Substitutions in a nanobody designed against a PqqD family protein

The target was a PqqD family protein from Sphingomonadaceae, or possibly one domain of it: MTNKFQRADGVFDAPLYEATVLLSVETSRYHELNDVGARVWALLDVPKSSDELVAILAAEFEVTPEDCRADIDMFLASLRHRKLIREL

The starting nanobody, numbered sequentially along its chain, was: QVQLQESGGGLVQSGGSLRLSCAASRNAIRNLDVGWYRQAPGNQRELVASITSYGSTNYVDSVKGRFTISRDIAENTVYLQMNSLNPEDTAVYYCKGTLELVVKTLDYWGKGTQVTVSS

Predicted complex (target, then binder):
């Protein structure tokens, strides 16, 4: 079944112009998020599965879950690869 | 799914004004970049004015000072105020909404509304 994701320890967020930037203490790297990416990050203040994220974002942005699932899964995989989130 | 519906077109005399509306389904306007496009017979569809989801506007030179794009998030509608109209403005006007997801973008088009400017 689908595992939940959570923010990794030591990751800070801050606004930069019209974007949100994540800073990982572990990697000493920045990662810039667009508006939807920042919303996903905000929703991970508590652990959530990809299914939960898809349902919330599809409703909020008025898209079908089908339209956004691959997009969200690719984003979560990218965040995990960058050690910004971890899978529980 | 986002749906867009234009209104406000019609026949107007040269020098006159019209206000076009682009109403979005539910609460979609707050998340969309919206552009007004126009297409005269025999021409390609061209951008006229746009407004980003955070309110930044842009205009093509031929309409600057005459057209104003604005949005009302509470009414879930984007407007195009068209003043000092001339026959060259005659076209079908289309509303386009663009939603940027994390990686991909989704485009939504309205059906268009006819604007005819008589001399």
């Amino acid at each position: 079944m689908t595992n939940k994701f959570q923010r990794a320890d030591g990751v800070f967020d801050a606004p930069l112009y019209e974007a949100t930037v994540l800073l990982s203490v572990e990697t000493s790297r920045y990662h810039e998020l667009n508006d939807v990416g920042a919303r996903v990050w905000a929703l991970l203040d508590v652990p959530k599965s990809s299914d939960e994220l898809v349902a919330i974002l599809a409703a909020e942005f008025e898209v079908t879950p089908e339209d956004c699932r691959a997009d969200i899964d690719m984003f979560l995989a990218s965040l995990r690869h960058r050690k910004l989130i971890r899978e529980l | 799914q986002v749906q867009l519906q234009e209104s406000g077109g019609g026949l107007v005399q040269s020098g006159g004004s019209l206000r076009l509306s682009c109403a979005a389904s539910r609460n979609a306007i707050r998340n969309l970049d919206v552009g007004w496009y126009r297409q005269a017979p025999g021409n390609q569809r061209e951008l006229v004015a746009s407004i980003t989801s955070y309110g930044s506007t842009n205009y093509v030179d031929s309409v600057k000072g005459r057209f104003t794009i604005s949005r009302d998030i509470a009414e879930n509608t984007v407007y195009l105020q068209m003043n000092s109209l001339n026959p060259e403005d005659t076209a079908v006007y289309y509303c386009k909404g663009t939603l940027e997801l994390v990686v991909k973008t989704l485009d939504y088009w309205g059906k268009g509304t006819q604007v005819t400017v008589s001399s």

All structures and binding outcomes described here came from computation, not from experiment.

The first mutant carried tyrosine in place of Leu99, a CDR3 residue that packed against the target's Phe61. The predicted result was a large loss of binding, and the starting design remained the current lead. No reliable bound structure emerged, so the cause was uncertain, although the larger, more polar ring may not have fitted.

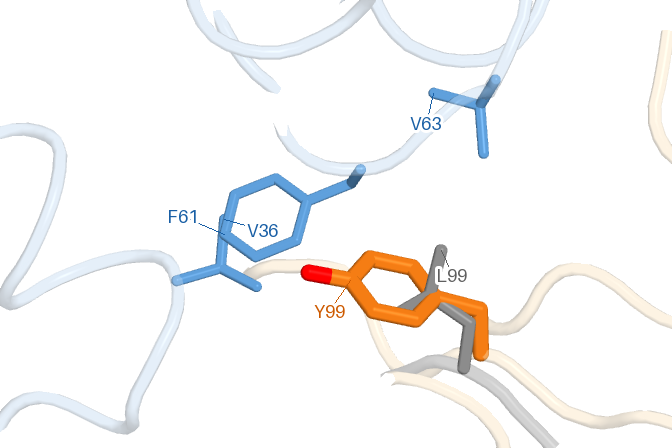
Tyrosine (orange) in place of Leu99 (gray), with target residues Val36, Phe61 and Val63 (blue). The close-ups each come from a single predicted structure, whose polar contacts are dashed; the description keeps to bonds found in a majority of the models.

Phenylalanine was tried in place of CDR3 Leu101, which touched target Cys68 and Asp71 and hydrogen-bonded through its backbone to Asn34. This looked like an improvement in predicted binding, and the mutant became the current lead. The ring kept those contacts and also reached target Val36, Phe61 and Val63, probably filling a hydrophobic patch more completely.

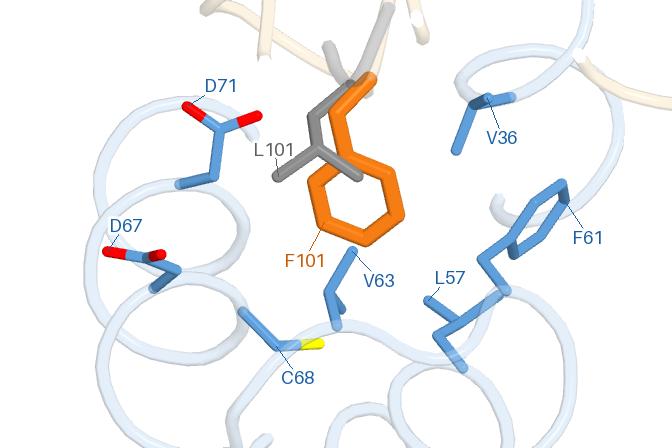
Phenylalanine in place of Leu101, with target Val36, Phe61, Val63, Cys68 and Asp71.

Arginine was put in place of CDR3 Lys104, which formed a salt bridge with target Asp67 and met Asp71 through packing and a backbone hydrogen bond. With arginine present, modelled binding was stronger, and the substitution was kept. Arg104 added a salt bridge to Asp71 and a hydrogen bond to the Asp67 backbone. Its broad guanidinium group apparently spanned these helical aspartates better than lysine's amine.

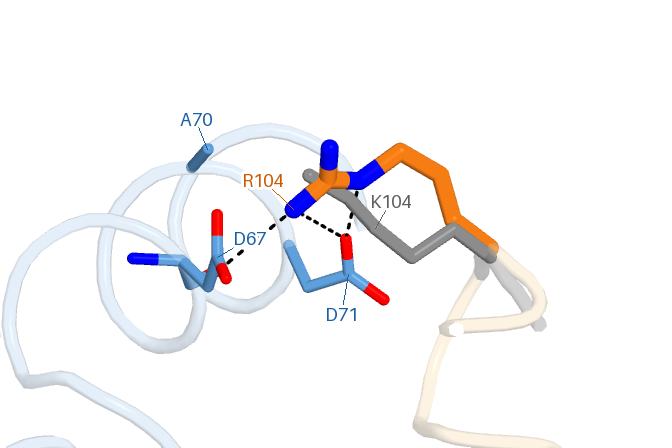
Arginine in place of Lys104, with target Asp67, Ala70 and Asp71.

In CDR2, lysine was introduced in place of Ser53, which had no consistent contact with the target. The substitution was beneficial for predicted binding and joined the current lead. The longer, positive side chain formed a salt bridge with target Asp35, which evidently outweighed the loss of one between binder Arg26 and target Glu62.

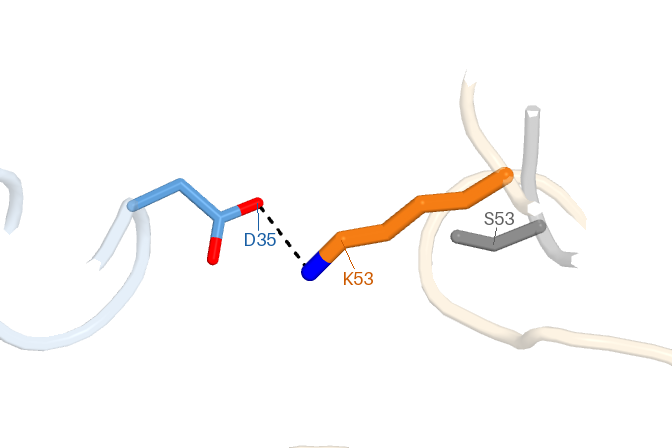
Lysine in place of Ser53, with target Asp35.

The next mutant had phenylalanine in place of CDR3 Leu106, which rested against target Val63. Computed recognition of the target improved, and this mutant became the current lead. The ring lay against both Val63 and Asp67, and the wider coverage probably explained the gain, although binder Val102 lost its backbone hydrogen bond to target Asp71.

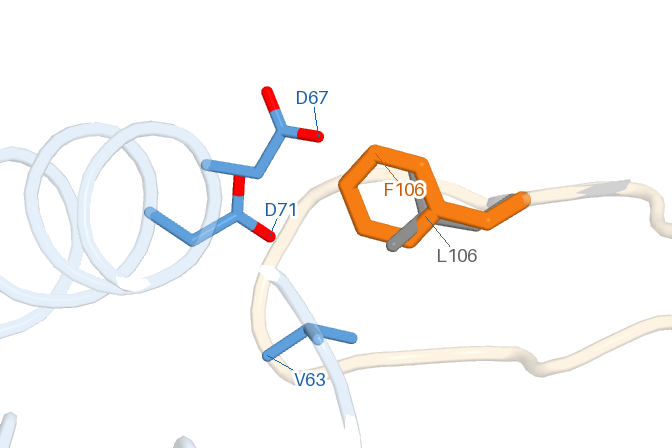
Phenylalanine in place of Leu106, with target Val63, Asp67 and Asp71.

Isoleucine was tested in place of Arg104, the salt-bridge partner of target Asp67 and Asp71. The model indicated a large loss of binding, and arginine stayed. Isoleucine kept the packing and backbone hydrogen bond to Asp71 but could form no salt bridges, the likely main cost. Neighboring binder Val103 also lost contact with target Met74 and Phe75.

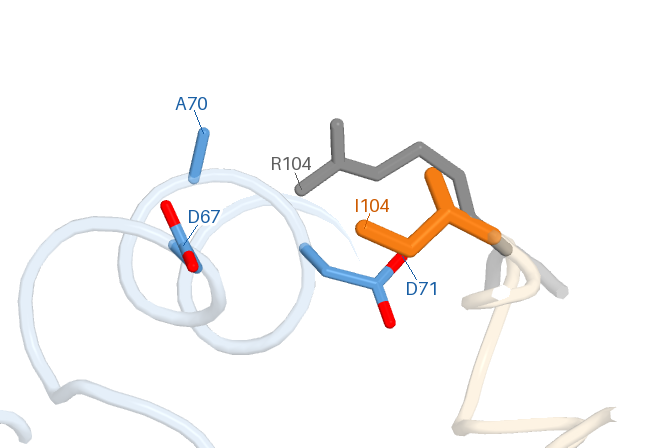
Isoleucine in place of Arg104, with target Asp67, Ala70 and Asp71.

Methionine in place of Arg104 likewise altered the side chain that bridged those aspartates. By prediction this was a step backward, and it was not kept. Methionine packed against target Ala70, Asp71 and Met74. That may explain why it cost less than isoleucine, but nonpolar contact apparently could not replace the charge.

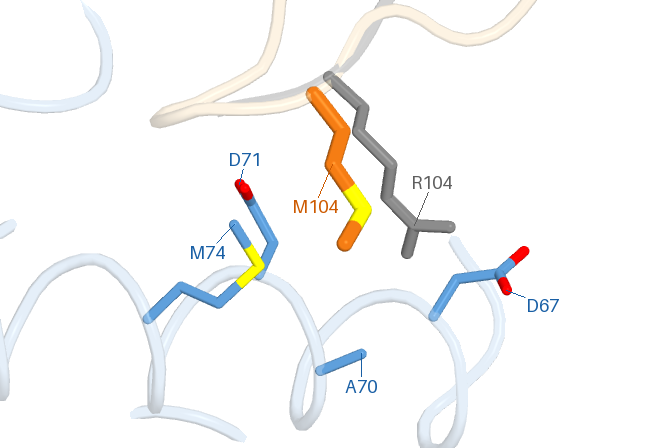
Methionine in place of Arg104, with target Asp67, Ala70, Asp71 and Met74.

Lysine was put in place of CDR3 Tyr108, which only grazed target Glu62 and Val63. With lysine there, predicted binding was weaker than for the current lead, which was retained. The lysine found no stable partner despite the nearby glutamate, and the backbones of binder Val2 and Asn27 lost their hydrogen bonds to Glu62. The tyrosine may have helped position these residues.

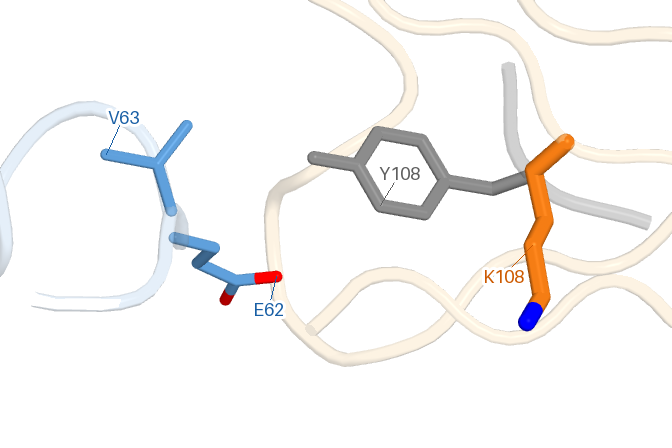
Lysine in place of Tyr108, with target Glu62 and Val63.

Methionine was tried in place of CDR3 Val102, which packed against target Val36, Asp71 and Phe75. The substitution made essentially no difference to computed binding, and valine was kept. Methionine additionally reached target Val40, Leu57 and Ile72 and restored the backbone hydrogen bond to Asp71, while binder Arg104 shifted its packing from Asp71 to Met74. The contacts did not explain why deeper reach brought no gain.

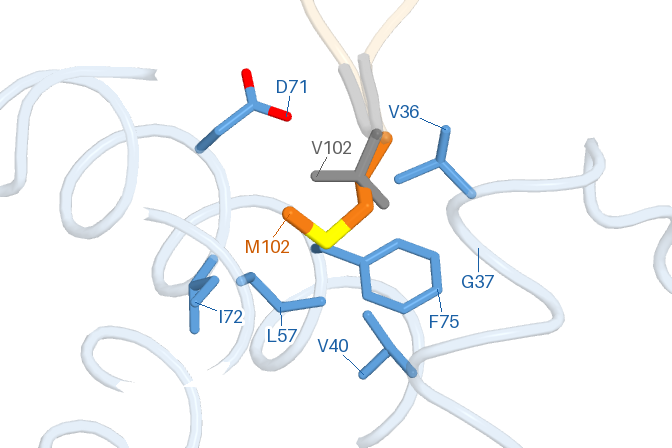
Methionine in place of Val102, with target Val36, Val40, Leu57, Asp71, Ile72 and Phe75.

Another mutant carried threonine in place of Tyr108, at the fringe of target Glu62 and Val63. Its predicted recognition of the target was poorer, so tyrosine remained. Threonine made no lasting contact, and binder Asn27 again lost its hydrogen bond to Glu62. Since charged and neutral replacements shared this effect, a supporting role for the ring seemed likely.

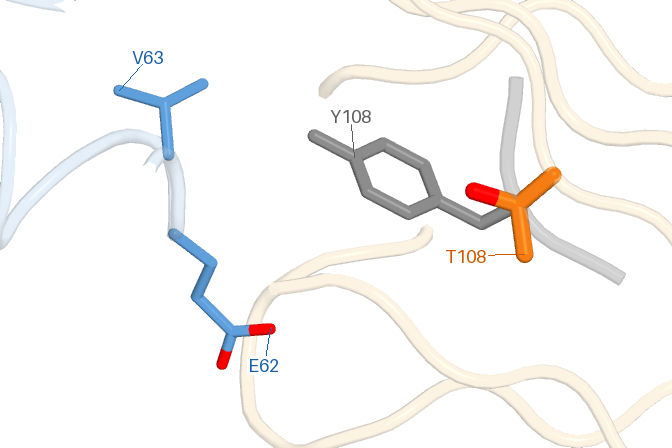
Threonine in place of Tyr108, with target Glu62 and Val63.

In CDR1, aspartate was introduced in place of Arg26, which lay against target Glu62. The computed result was a loss of binding, and the substitution was dropped. Aspartate still touched Glu62 but brought like charges together, and repulsion probably cost binder Asn27 its hydrogen bond there. A new bond from binder Asn31 to the backbone of target Glu60 did not compensate.

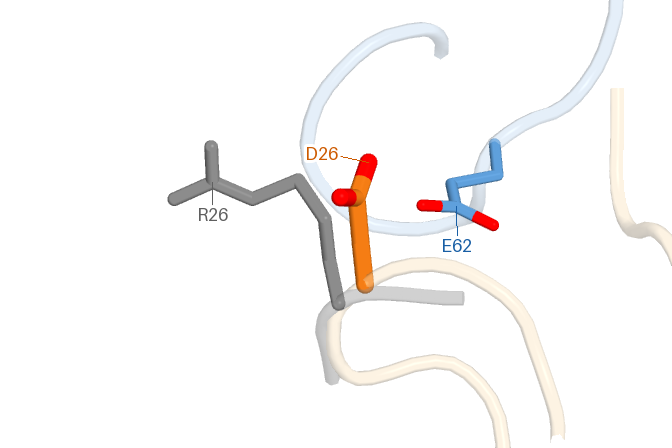
Aspartate in place of Arg26, with target Glu62.

Histidine was tested in place of CDR1 Ala28, which made only glancing contact with target Glu62. This looked like a setback for predicted binding, and alanine stayed. Histidine packed against target Phe61 and Glu62 and hydrogen-bonded to the latter, but binder Val2, Ser25 and Asn27 all lost their bonds to that glutamate. The bulkier side chain probably disturbed an existing network.

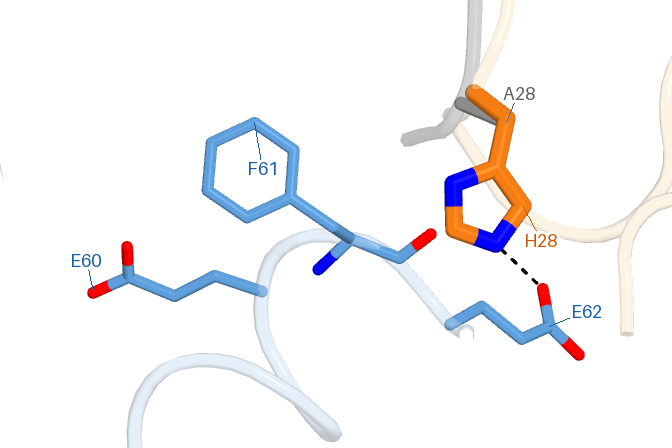
Histidine in place of Ala28, with target Glu60, Phe61 and Glu62.

Leucine was restored in place of Phe101, whose ring contacted target Val36, Phe61, Val63, Cys68 and Asp71. With leucine back, modelled binding was far weaker, and phenylalanine was retained. Leucine did not reach Val63 or Cys68, and binder Phe106 also lost contact with Val63. This suggested that the ring at 101 both filled the patch and helped seat the rest of CDR3.

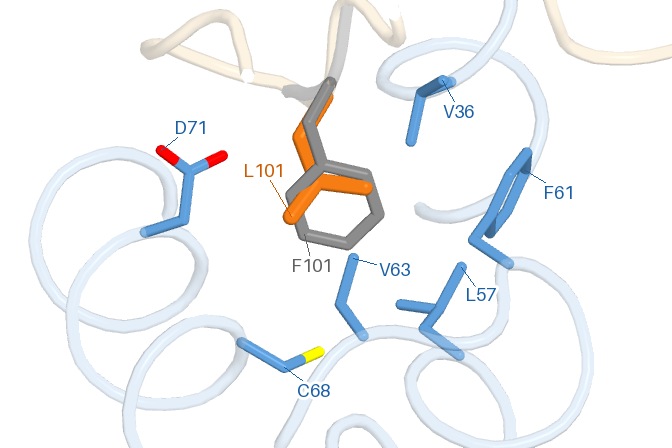
Leucine in place of Phe101, with target Val36, Phe61, Val63, Cys68 and Asp71.

Asparagine was put in place of Phe106, which covered target Val63 and Asp67. The substitution was very harmful to predicted binding and was discarded. The small polar side chain made no persistent contact, binder Arg104 lost its salt bridge to Asp67, and binder Val2 and Ser25 lost their hydrogen bonds to target Glu62. Hydrophobic bulk here appeared to support the surrounding polar contacts.

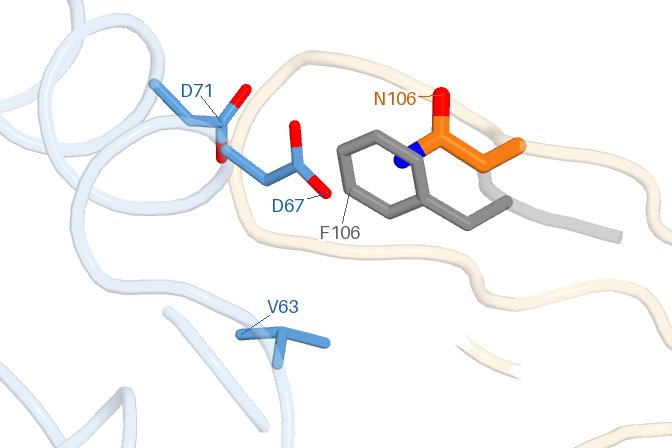
Asparagine in place of Phe106, with target Val63, Asp67 and Asp71.

Tryptophan in place of Phe106 enlarged the ring that lay on target Val63 and Asp67. Computed recognition was poorer than for the current lead, so phenylalanine stayed. Tryptophan touched the same residues, but binder Phe101 lost contact with Val63 and binder Asn27 lost its bond to target Glu62. The indole probably crowded its neighbors.

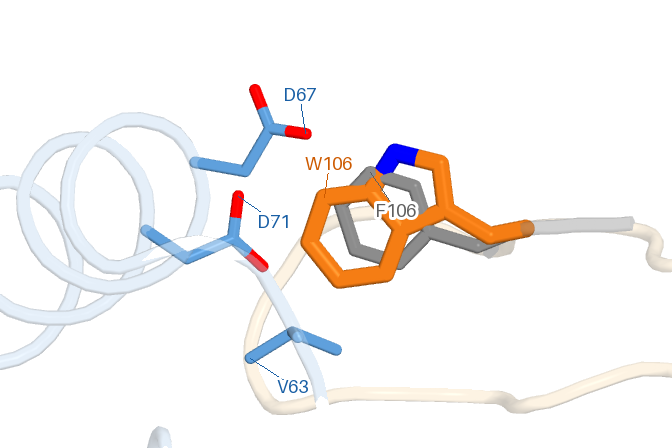
Tryptophan in place of Phe106, with target Val63, Asp67 and Asp71.

Tyrosine was tried in place of CDR3 Glu100, which only brushed target Asn34 and Val36. The prediction was no appreciable change in binding, and glutamate was kept. Tyrosine remained equally peripheral, which probably explained the tolerance. New contacts of binder Phe101 with target Leu57 and binder Arg104 with target Met74 brought no evident benefit.

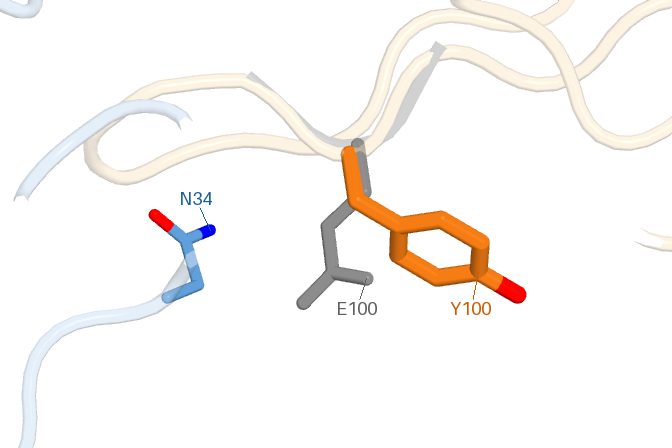
Tyrosine in place of Glu100, with target Asn34.

The best design overall combined Lys53, Phe101, Arg104 and Phe106. Its predicted binding was far better than that of the starting nanobody, and its interface was modelled with confidence.

Its sequence was: QVQLQESGGGLVQSGGSLRLSCAASRNAIRNLDVGWYRQAPGNQRELVASITKYGSTNYVDSVKGRFTISRDIAENTVYLQMNSLNPEDTAVYYCKGTLEFVVRTFDYWGKGTQVTVSS

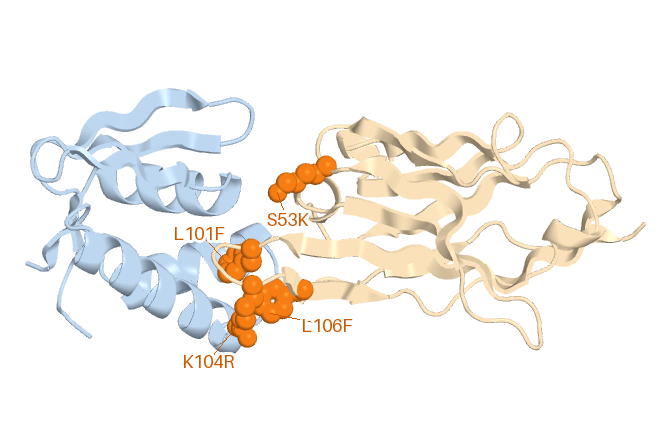
The final complex, with the target in pale blue, the binder in pale orange and the substituted side chains as orange spheres.

The predictions favored a hydrophobic CDR3 flanked by positive charges. Phenylalanine suited binder position 101, against target Val36, Phe61, Val63 and Cys68, and position 106, against Val63 and Asp67. Valine sufficed at 102, beside target Phe75. Arginine was preferred at 104 for target Asp67 and Asp71, and lysine at 53 for target Asp35. The models also favored preserving the hydrogen bonds from binder Val2, Ser25 and Asn27 to target Glu62, with alanine kept at 28 and tyrosine at 108. They disfavored tyrosine for leucine at 99, leucine at 101, uncharged residues at 104, a small polar or oversized side chain at 106, and negative charge at 26.